# Antibody recognition of PqqD

The target is coenzyme PQQ synthesis protein D (PqqD) from Actinomycetes: METFLRSELELAVTEYGAVLLDLRDGQYWQLSRTAARVVQALRDGRGRDGAVADLTSHFDVAVERARQDVDTLLDELRSAGLAVR

The starting antibody Fv, numbered sequentially along its heavy (H:) and light (L:) chains, is: VH: EVQLQESGPSLVKPSQTLSLTCSVTGDSITSDIWSWIRKFPGNKLEYMGYIFLRGSTSYHPSLKSRISITRDTSKNQYYLQLNSVTTEDTATYYCASIIRLVWGAGTTVTVSS VL: DIVLTQSPATLSVTPGDSVSLSCRASQSVSSFLHWYQQKSHESPRLLIKYASTLESGIPSRFSGSGSGTDFTLSINSVETEDFGMYFCQQNYGGRVTFGGGTKLEIK

A model of the two together, with the target as the first chain:
Amino acid sequence: METFLRSELELAVTEYGAVLLDLRDGQYWQLSRTAARVVQALRDGRGRDGAVADLTSHFDVAVERARQDVDTLLDELRSAGLAVR
Amino acid sequence: EVQLQESGPSLVKPSQTLSLTCSVTGDSITSDIWSWIRKFPGNKLEYMGYIFLRGSTSYHPSLKSRISITRDTSKNQYYLQLNSVTTEDTATYYCASIIRLVWGAGTTVTVSS
Amino acid sequence: DIVLTQSPATLSVTPGDSVSLSCRASQSVSSFLHWYQQKSHESPRLLIKYASTLESGIPSRFSGSGSGTDFTLSINSVETEDFGMYFCQQNYGGRVTFGGGTKLEIK
């Protein structure tokens, strides 16, 4: 099962991470630099595995920690109504 | 160093439009989320709305029928318009950056006949 | 909206006491929780940003802790200049929201 971001989202990269704006209701969410990379991987269609790869390639981080961090963020996105499935 | 300064009238009559300007120095207005916040007599704070890095806006639901937030990137300013004011709109109005957590000094607006 | 609940509403202390103020969020705000001091007729003064980072120019007797939903502002050895209102604020997402405040007053 693959997680998808809703299509009505605007992502703006900042010096400290990113901001994700929900265009339907105008709410925003701040993203850490790590979270921003995960969101970008999902927007690019690279899915969970692409997000994990981005985290491990960006830092010397164990794959298991990267998977945990990605899964935690995916759960947060679902809870905020920003992701489906 | 980012600085914000509010300007506009200190007295507005009921039913008129309150118009305020926030002048931003020390960074581009496209680099943050810029908001209007007001403090009522009695010290209650209310987020009114914001303008996003790319110009989209979001407003507090209780104000959405009367509020407009706009910007002029060439002047590095953003603006509040609040239509149809009443005495309950009497407050100190602040502009503030949401990401950087920088506030202006505030400007007190009284709505009175 | 993310509700921030501050407790206690009022805290009466003698200068020199150490105190802790609580802010609880209705859902996780990660570390995007900030603490302000507000005195009469003044703009809010940022004390602690991102749960635990002391703002430049703020005395080291102020500290912050917590993440997720439970946050604490601590003042070690309260000074007379510290009396006033304290607010927590979140900018994690949705709309910016503020706590109801804690009044720190002299006993």

All structures and effects here come from comparing computed models, not from measurement.

## The heavy chain around Tyr28

The mutant H:I33R + H:L53P is predicted to bind much worse than the starting template. H:Ile33 rests on the target's Val19 and Tyr28 (target residues carry no prefix), while H:Leu53 grazes Ala12 and Thr14. The mutant cannot be placed reliably, but a buried charge or a proline-strained loop could be responsible.

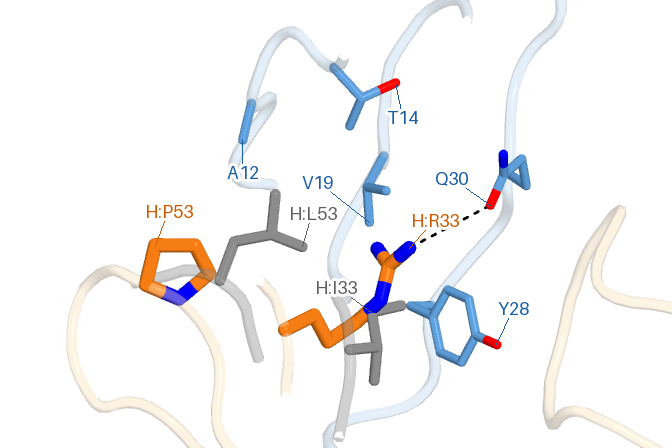
H:I33R + H:L53P near Val19, Tyr28, Ala12 and Thr14, with old side chains gray, new ones orange and target residues blue. Here and below, any dashes link polar atoms that lie close in one sampled model; some don't hold up in repeat predictions, and the text doesn't count them.

With H:I33Q + H:Y50D, the modelled interface deteriorates. Both original residues lie against Tyr28, and H:Tyr50 also hydrogen-bonds to the Gly26 backbone. The mutant's position is uncertain; polar replacements probably make a poor cover for the ring.

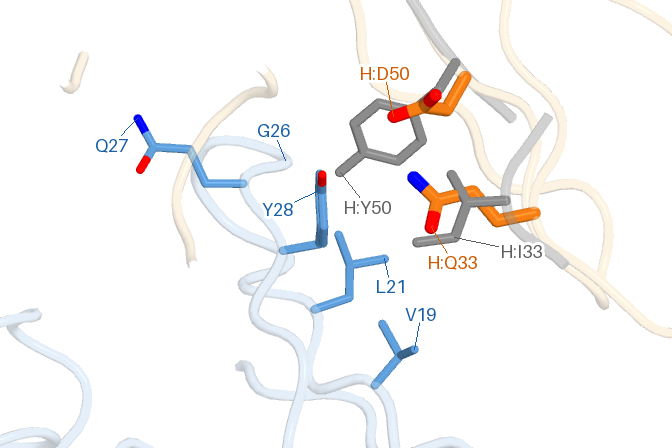
H:I33Q + H:Y50D, overlaid on the template's pose, near Val19, Gly26 and Tyr28.

H:I98L + L:F32L is predicted to be deleterious. In the template, H:Ile98 contacts Tyr28 and L:Phe32 contacts Gln30. Both swaps stay hydrophobic, so shape may matter, though no dependable pose emerges to show it.

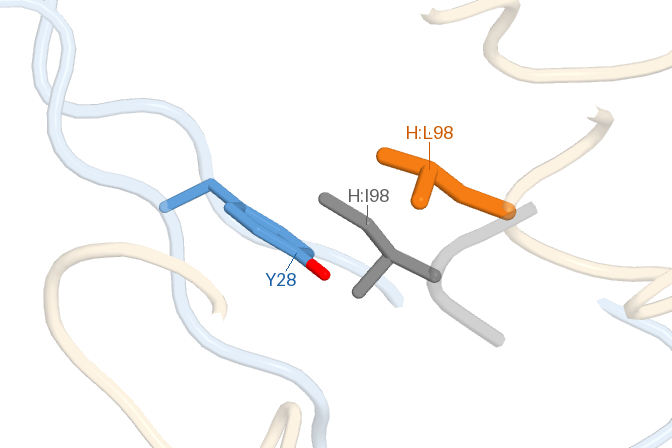
H:I98L beside Tyr28.

H:S58R + L:F32W is predicted to be neutral. H:Arg58 gives up serine's hydrogen bond to the Gly26 backbone and only brushes Asp25 to Gln27. L:Trp32 keeps the contact with Gln30, and H:Ile99 settles against Thr14, so gains may offset losses. The template stays.

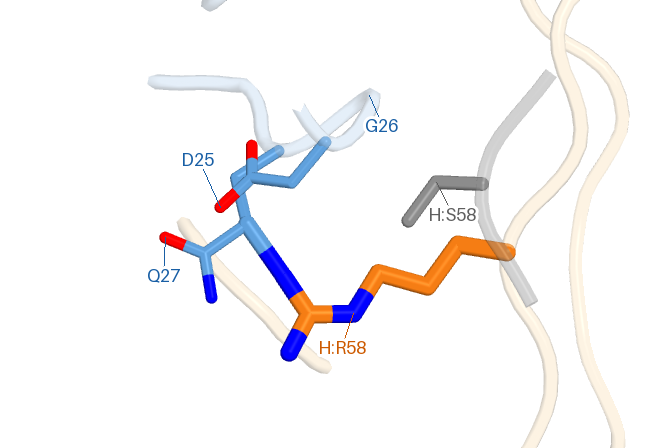
H:S58R beside Asp25, Gly26 and Gln27.

The mutant H:Y50R + H:R54L is predicted to bind worse. It removes both the ring that meets Tyr28 and the arginine that forms a salt bridge with Glu10. Its binding mode is unresolved, and either loss could contribute.

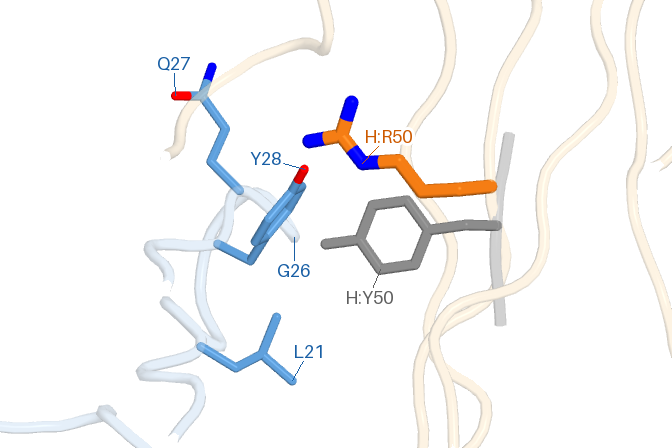
H:Y50R near Leu21, Gly26 and Tyr28.

## The CDR3 loops and their neighbours

The modelled interface deteriorates with L:G93Y + L:G94L. L:Gly93 sits loosely by Tyr28 and Trp29, and L:Gly94 pairs backbone to backbone with Tyr28. Two bulky side chains may hinder this close approach, although the model offers no firm placement.

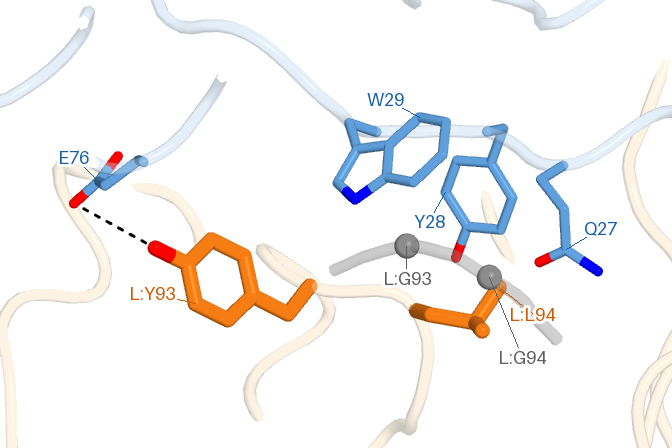
L:G93Y + L:G94L near Tyr28, Trp29 and Glu76.

For H:I99K + L:Y92K, the predicted effect is deleterious. H:Ile99 lightly touches Thr14, Val19 and Gln30; L:Tyr92 leans on Trp29 and bonds to Gln30 through the main chain. The new contacts are uncertain, but lysines would bring charge to largely uncharged surroundings.

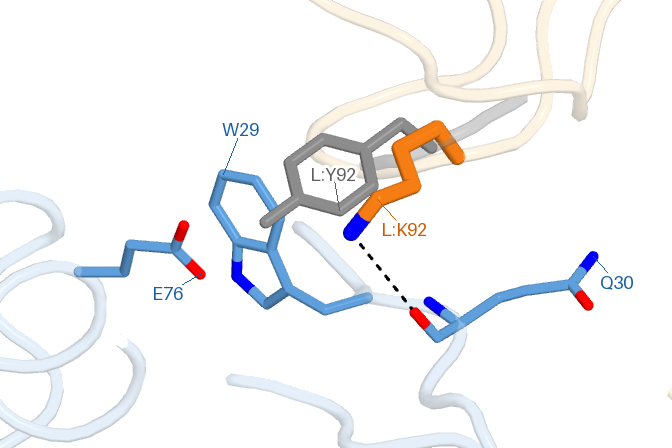
L:Y92K near Trp29, Gln30 and Glu76.

H:S56R + H:I99L is predicted to bind better, and becomes the template. Where serine scarcely reaches Leu21, H:Arg56 lies across Leu21 and Leu23. H:Leu99 turns isoleucine's light touches into close contacts with Thr14, Val19 and Gln30. Both swaps appear to fill loose space, and their contributions cannot be separated.

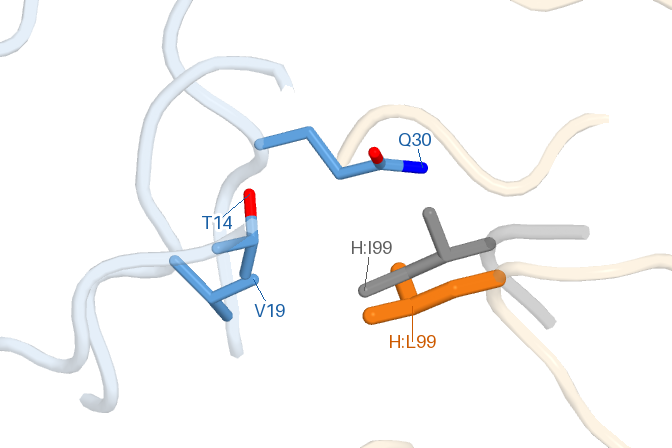
H:I99L among Thr14, Val19 and Gln30.

## Glu10 and the Tyr28–Gln30 strand

Predicted binding is essentially unchanged by H:R54V + L:N91S, so the template is retained. H:Val54 loses the Glu10 salt bridge and a bond to the Leu11 backbone. L:Ser91 keeps asparagine's bonds to Gln30 but not the one to Tyr28. New bonds from H:Tyr50 and H:Arg56 to the Tyr28 and Leu23 backbones may compensate, suggesting that the salt bridge is dispensable.

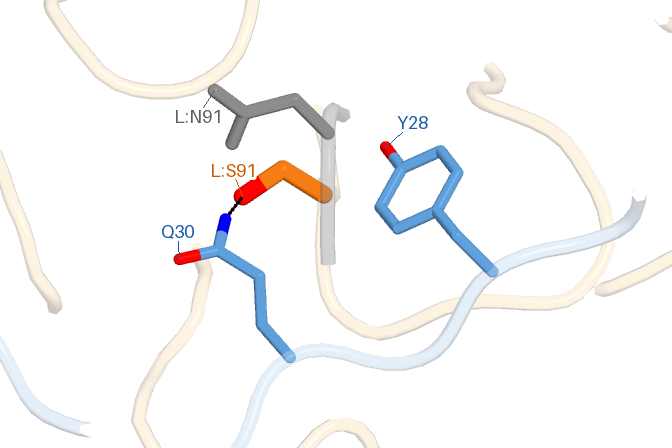
L:N91S beside Tyr28 and Gln30.

With L:F32N + L:G93L, the modelled interface deteriorates sharply. L:Leu93 reaches Trp29 and Glu76, which glycine cannot cover, but L:Asn32 keeps little of phenylalanine's contact with Gln30. L:Asn91 also loses its backbone bond to Gln30. A weakened hold on that residue plausibly outweighs the added contacts.

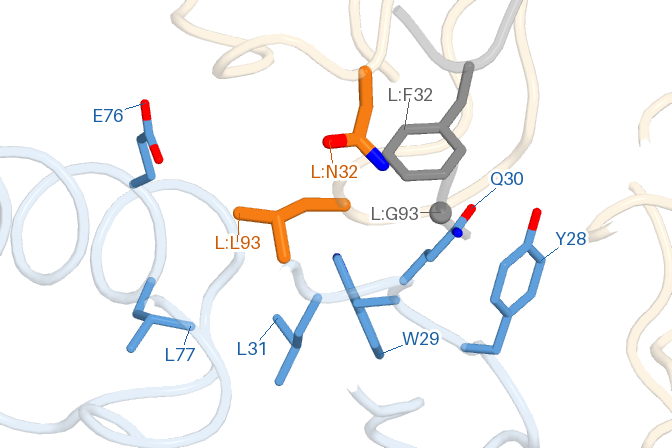
L:F32N + L:G93L near Trp29, Gln30 and Glu76.

The mutant H:R54Q + L:G93L is predicted to bind worse. H:Gln54 trades the Glu10 salt bridge for a hydrogen bond and loses Leu11, while L:Leu93 again meets Trp29 and Glu76. Both mutants containing this leucine fall behind, perhaps because it crowds a carboxylate, but it is never tested alone.

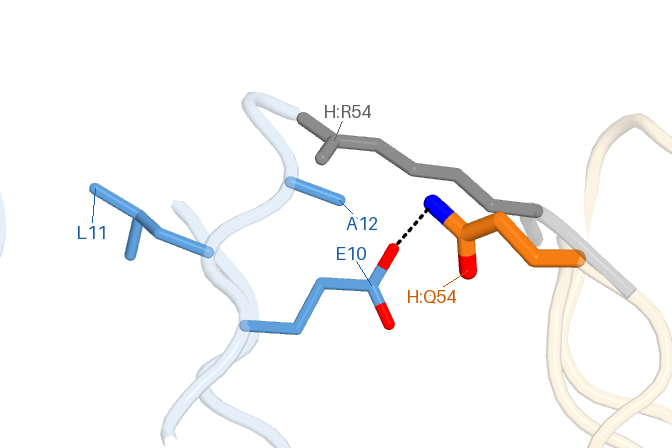
H:R54Q beside Glu10, Leu11 and Ala12.

H:R56I + L:N91Y is predicted to be strongly deleterious. H:Arg56 covers Leu21 and Leu23, and L:Asn91 hydrogen-bonds to Tyr28 and Gln30. No trustworthy pose results. Tyrosine may be too large where asparagine and serine both fit, though the isoleucine could share the blame.

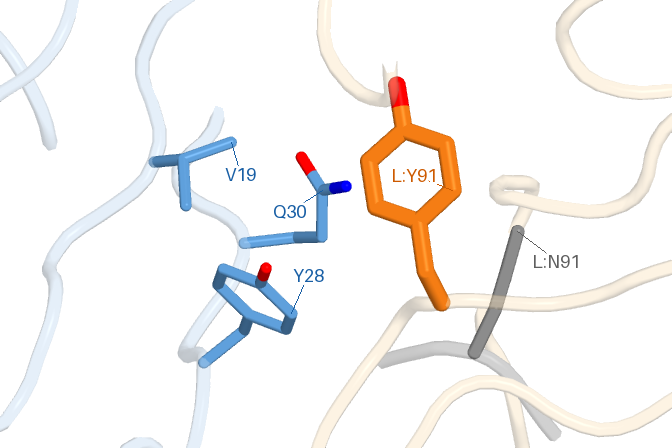
L:N91Y near Val19, Tyr28 and Gln30.

The pair L:R95K + L:V96L is predicted to bind worse. Lysine loses arginine's faint contact with Gln27, and L:Leu96, though larger than valine, makes only glancing contact with Tyr28. Valine's compact, branched shape seems to suit this spot.

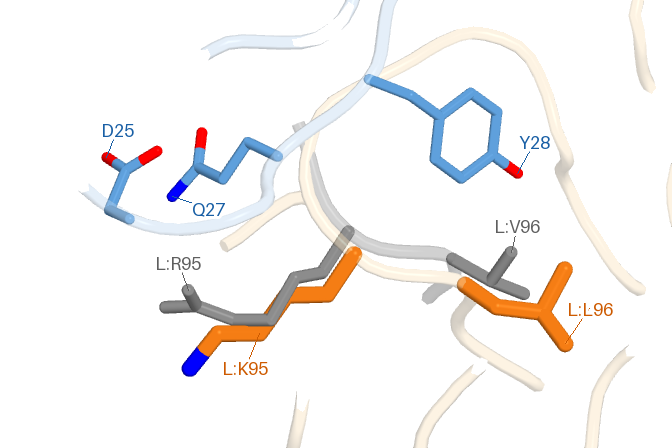
L:R95K + L:V96L near Asp25, Gln27 and Tyr28.

## The Leu21–Gly26 turn and the light-chain rim

With H:S58N + L:G93T, the modelled interface improves, and both swaps enter the template. Unlike glycine, L:Thr93 nestles against Trp29 and hydrogen-bonds to it and to the Tyr28 backbone. H:Asn58 loses serine's bond to Gly26 and only skims Asp25 and Gln27. Threonine's small polar side chain is a plausible source of the gain, but the pose also shifts, drawing H:Phe52 off Val19 and bringing L:Phe32 onto Leu31.

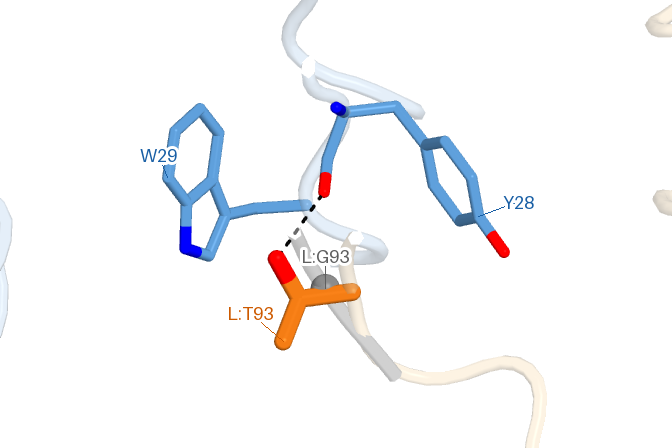
L:G93T beside Tyr28 and Trp29.

L:S31T + L:F32S is predicted to be deleterious. L:Thr31 drops serine's hydrogen bond to Tyr16. L:Ser32 just reaches Gln30, whereas phenylalanine spans Tyr16, Gln30 and Leu31, so the smaller residue probably leaves this patch uncovered.

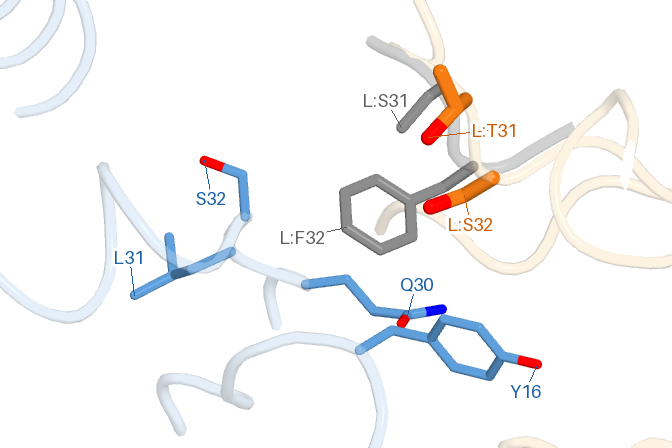
L:S31T + L:F32S near Tyr16, Gln30 and Leu31.

The mutant H:R56L + L:Y92V is predicted to bind better, and is carried forward. In the shifted pose, H:Arg56 bonds to the Leu23 and Arg24 backbones; leucine instead lies on Leu21, Leu23 and Gly26, a natural nonpolar match. L:Val92 preserves the main-chain bond to Gln30, which needs no ring. H:Phe52 regains Val19 and H:Asn58 bonds to the Asp25 backbone, while L:Thr93 loses some hydrogen bonds. Neither swap can be credited alone.

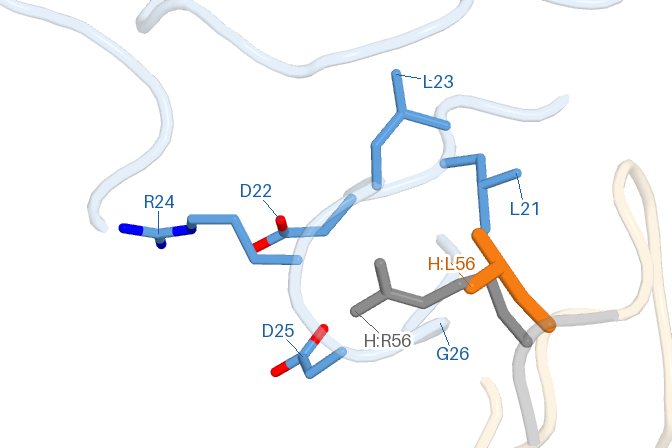
H:R56L beside Leu21, Leu23, Arg24 and Gly26.

With L:S30G + L:F32L, the modelled interface deteriorates. Glycine gives up a marginal contact with the target's Ser32. L:Leu32 touches Tyr16 and Gln30 but loses phenylalanine's reach to Leu31 and Ser32, and L:Asn91 loses its backbone bond to Tyr28. A broad ring again seems the better fit.

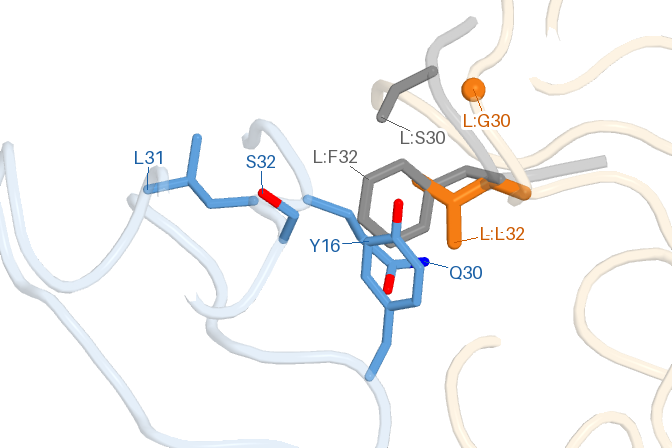
L:S30G + L:F32L near Tyr16, Gln30, Leu31 and Ser32.

## The assembled interface

The best design carries H:S56L + H:S58N + H:I99L + L:Y92V + L:G93T and is predicted to bind much better than the start, in a confidently modelled pose. Its sequence is: VH: EVQLQESGPSLVKPSQTLSLTCSVTGDSITSDIWSWIRKFPGNKLEYMGYIFLRGLTNYHPSLKSRISITRDTSKNQYYLQLNSVTTEDTATYYCASILRLVWGAGTTVTVSS VL: DIVLTQSPATLSVTPGDSVSLSCRASQSVSSFLHWYQQKSHESPRLLIKYASTLESGIPSRFSGSGSGTDFTLSINSVETEDFGMYFCQQNVTGRVTFGGGTKLEIK

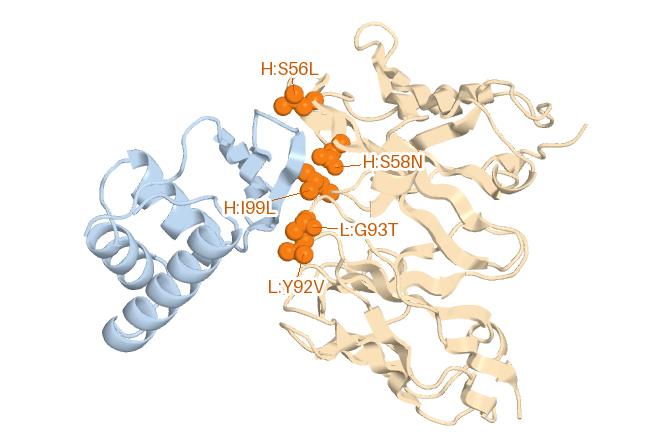
The final complex, with the target pale blue, the binder pale orange and side chains that differ from the start as orange spheres.

The predictions favor a binder that pairs with the Tyr28–Gln30 strand through the main chain of L:91 to L:94. That stretch suits modest side chains: asparagine or serine at L:91, valine at L:92, threonine at L:93 and glycine at L:94. Tyr28 is best surrounded by H:Ile33, H:Tyr50 and H:Ile98, with valine kept at L:96.

Alongside, the nonpolar patch of Val19, Leu21 and Leu23 favors H:Phe52 and leucines at H:56 and H:99, and Gln30 favors an aromatic ring at L:32. The polar edges look more forgiving: H:Arg54 pairs with Glu10 and H:Asn58 with the Asp25 backbone, but both positions can change in neutral mutants.

Because every swap is tested with a partner, the warnings are inferences. The models argue against charged or strongly polar replacements at H:33 and H:50, lysine at H:99 or L:92, bulk at L:91, L:93 or L:94, and loss of the ring at L:32.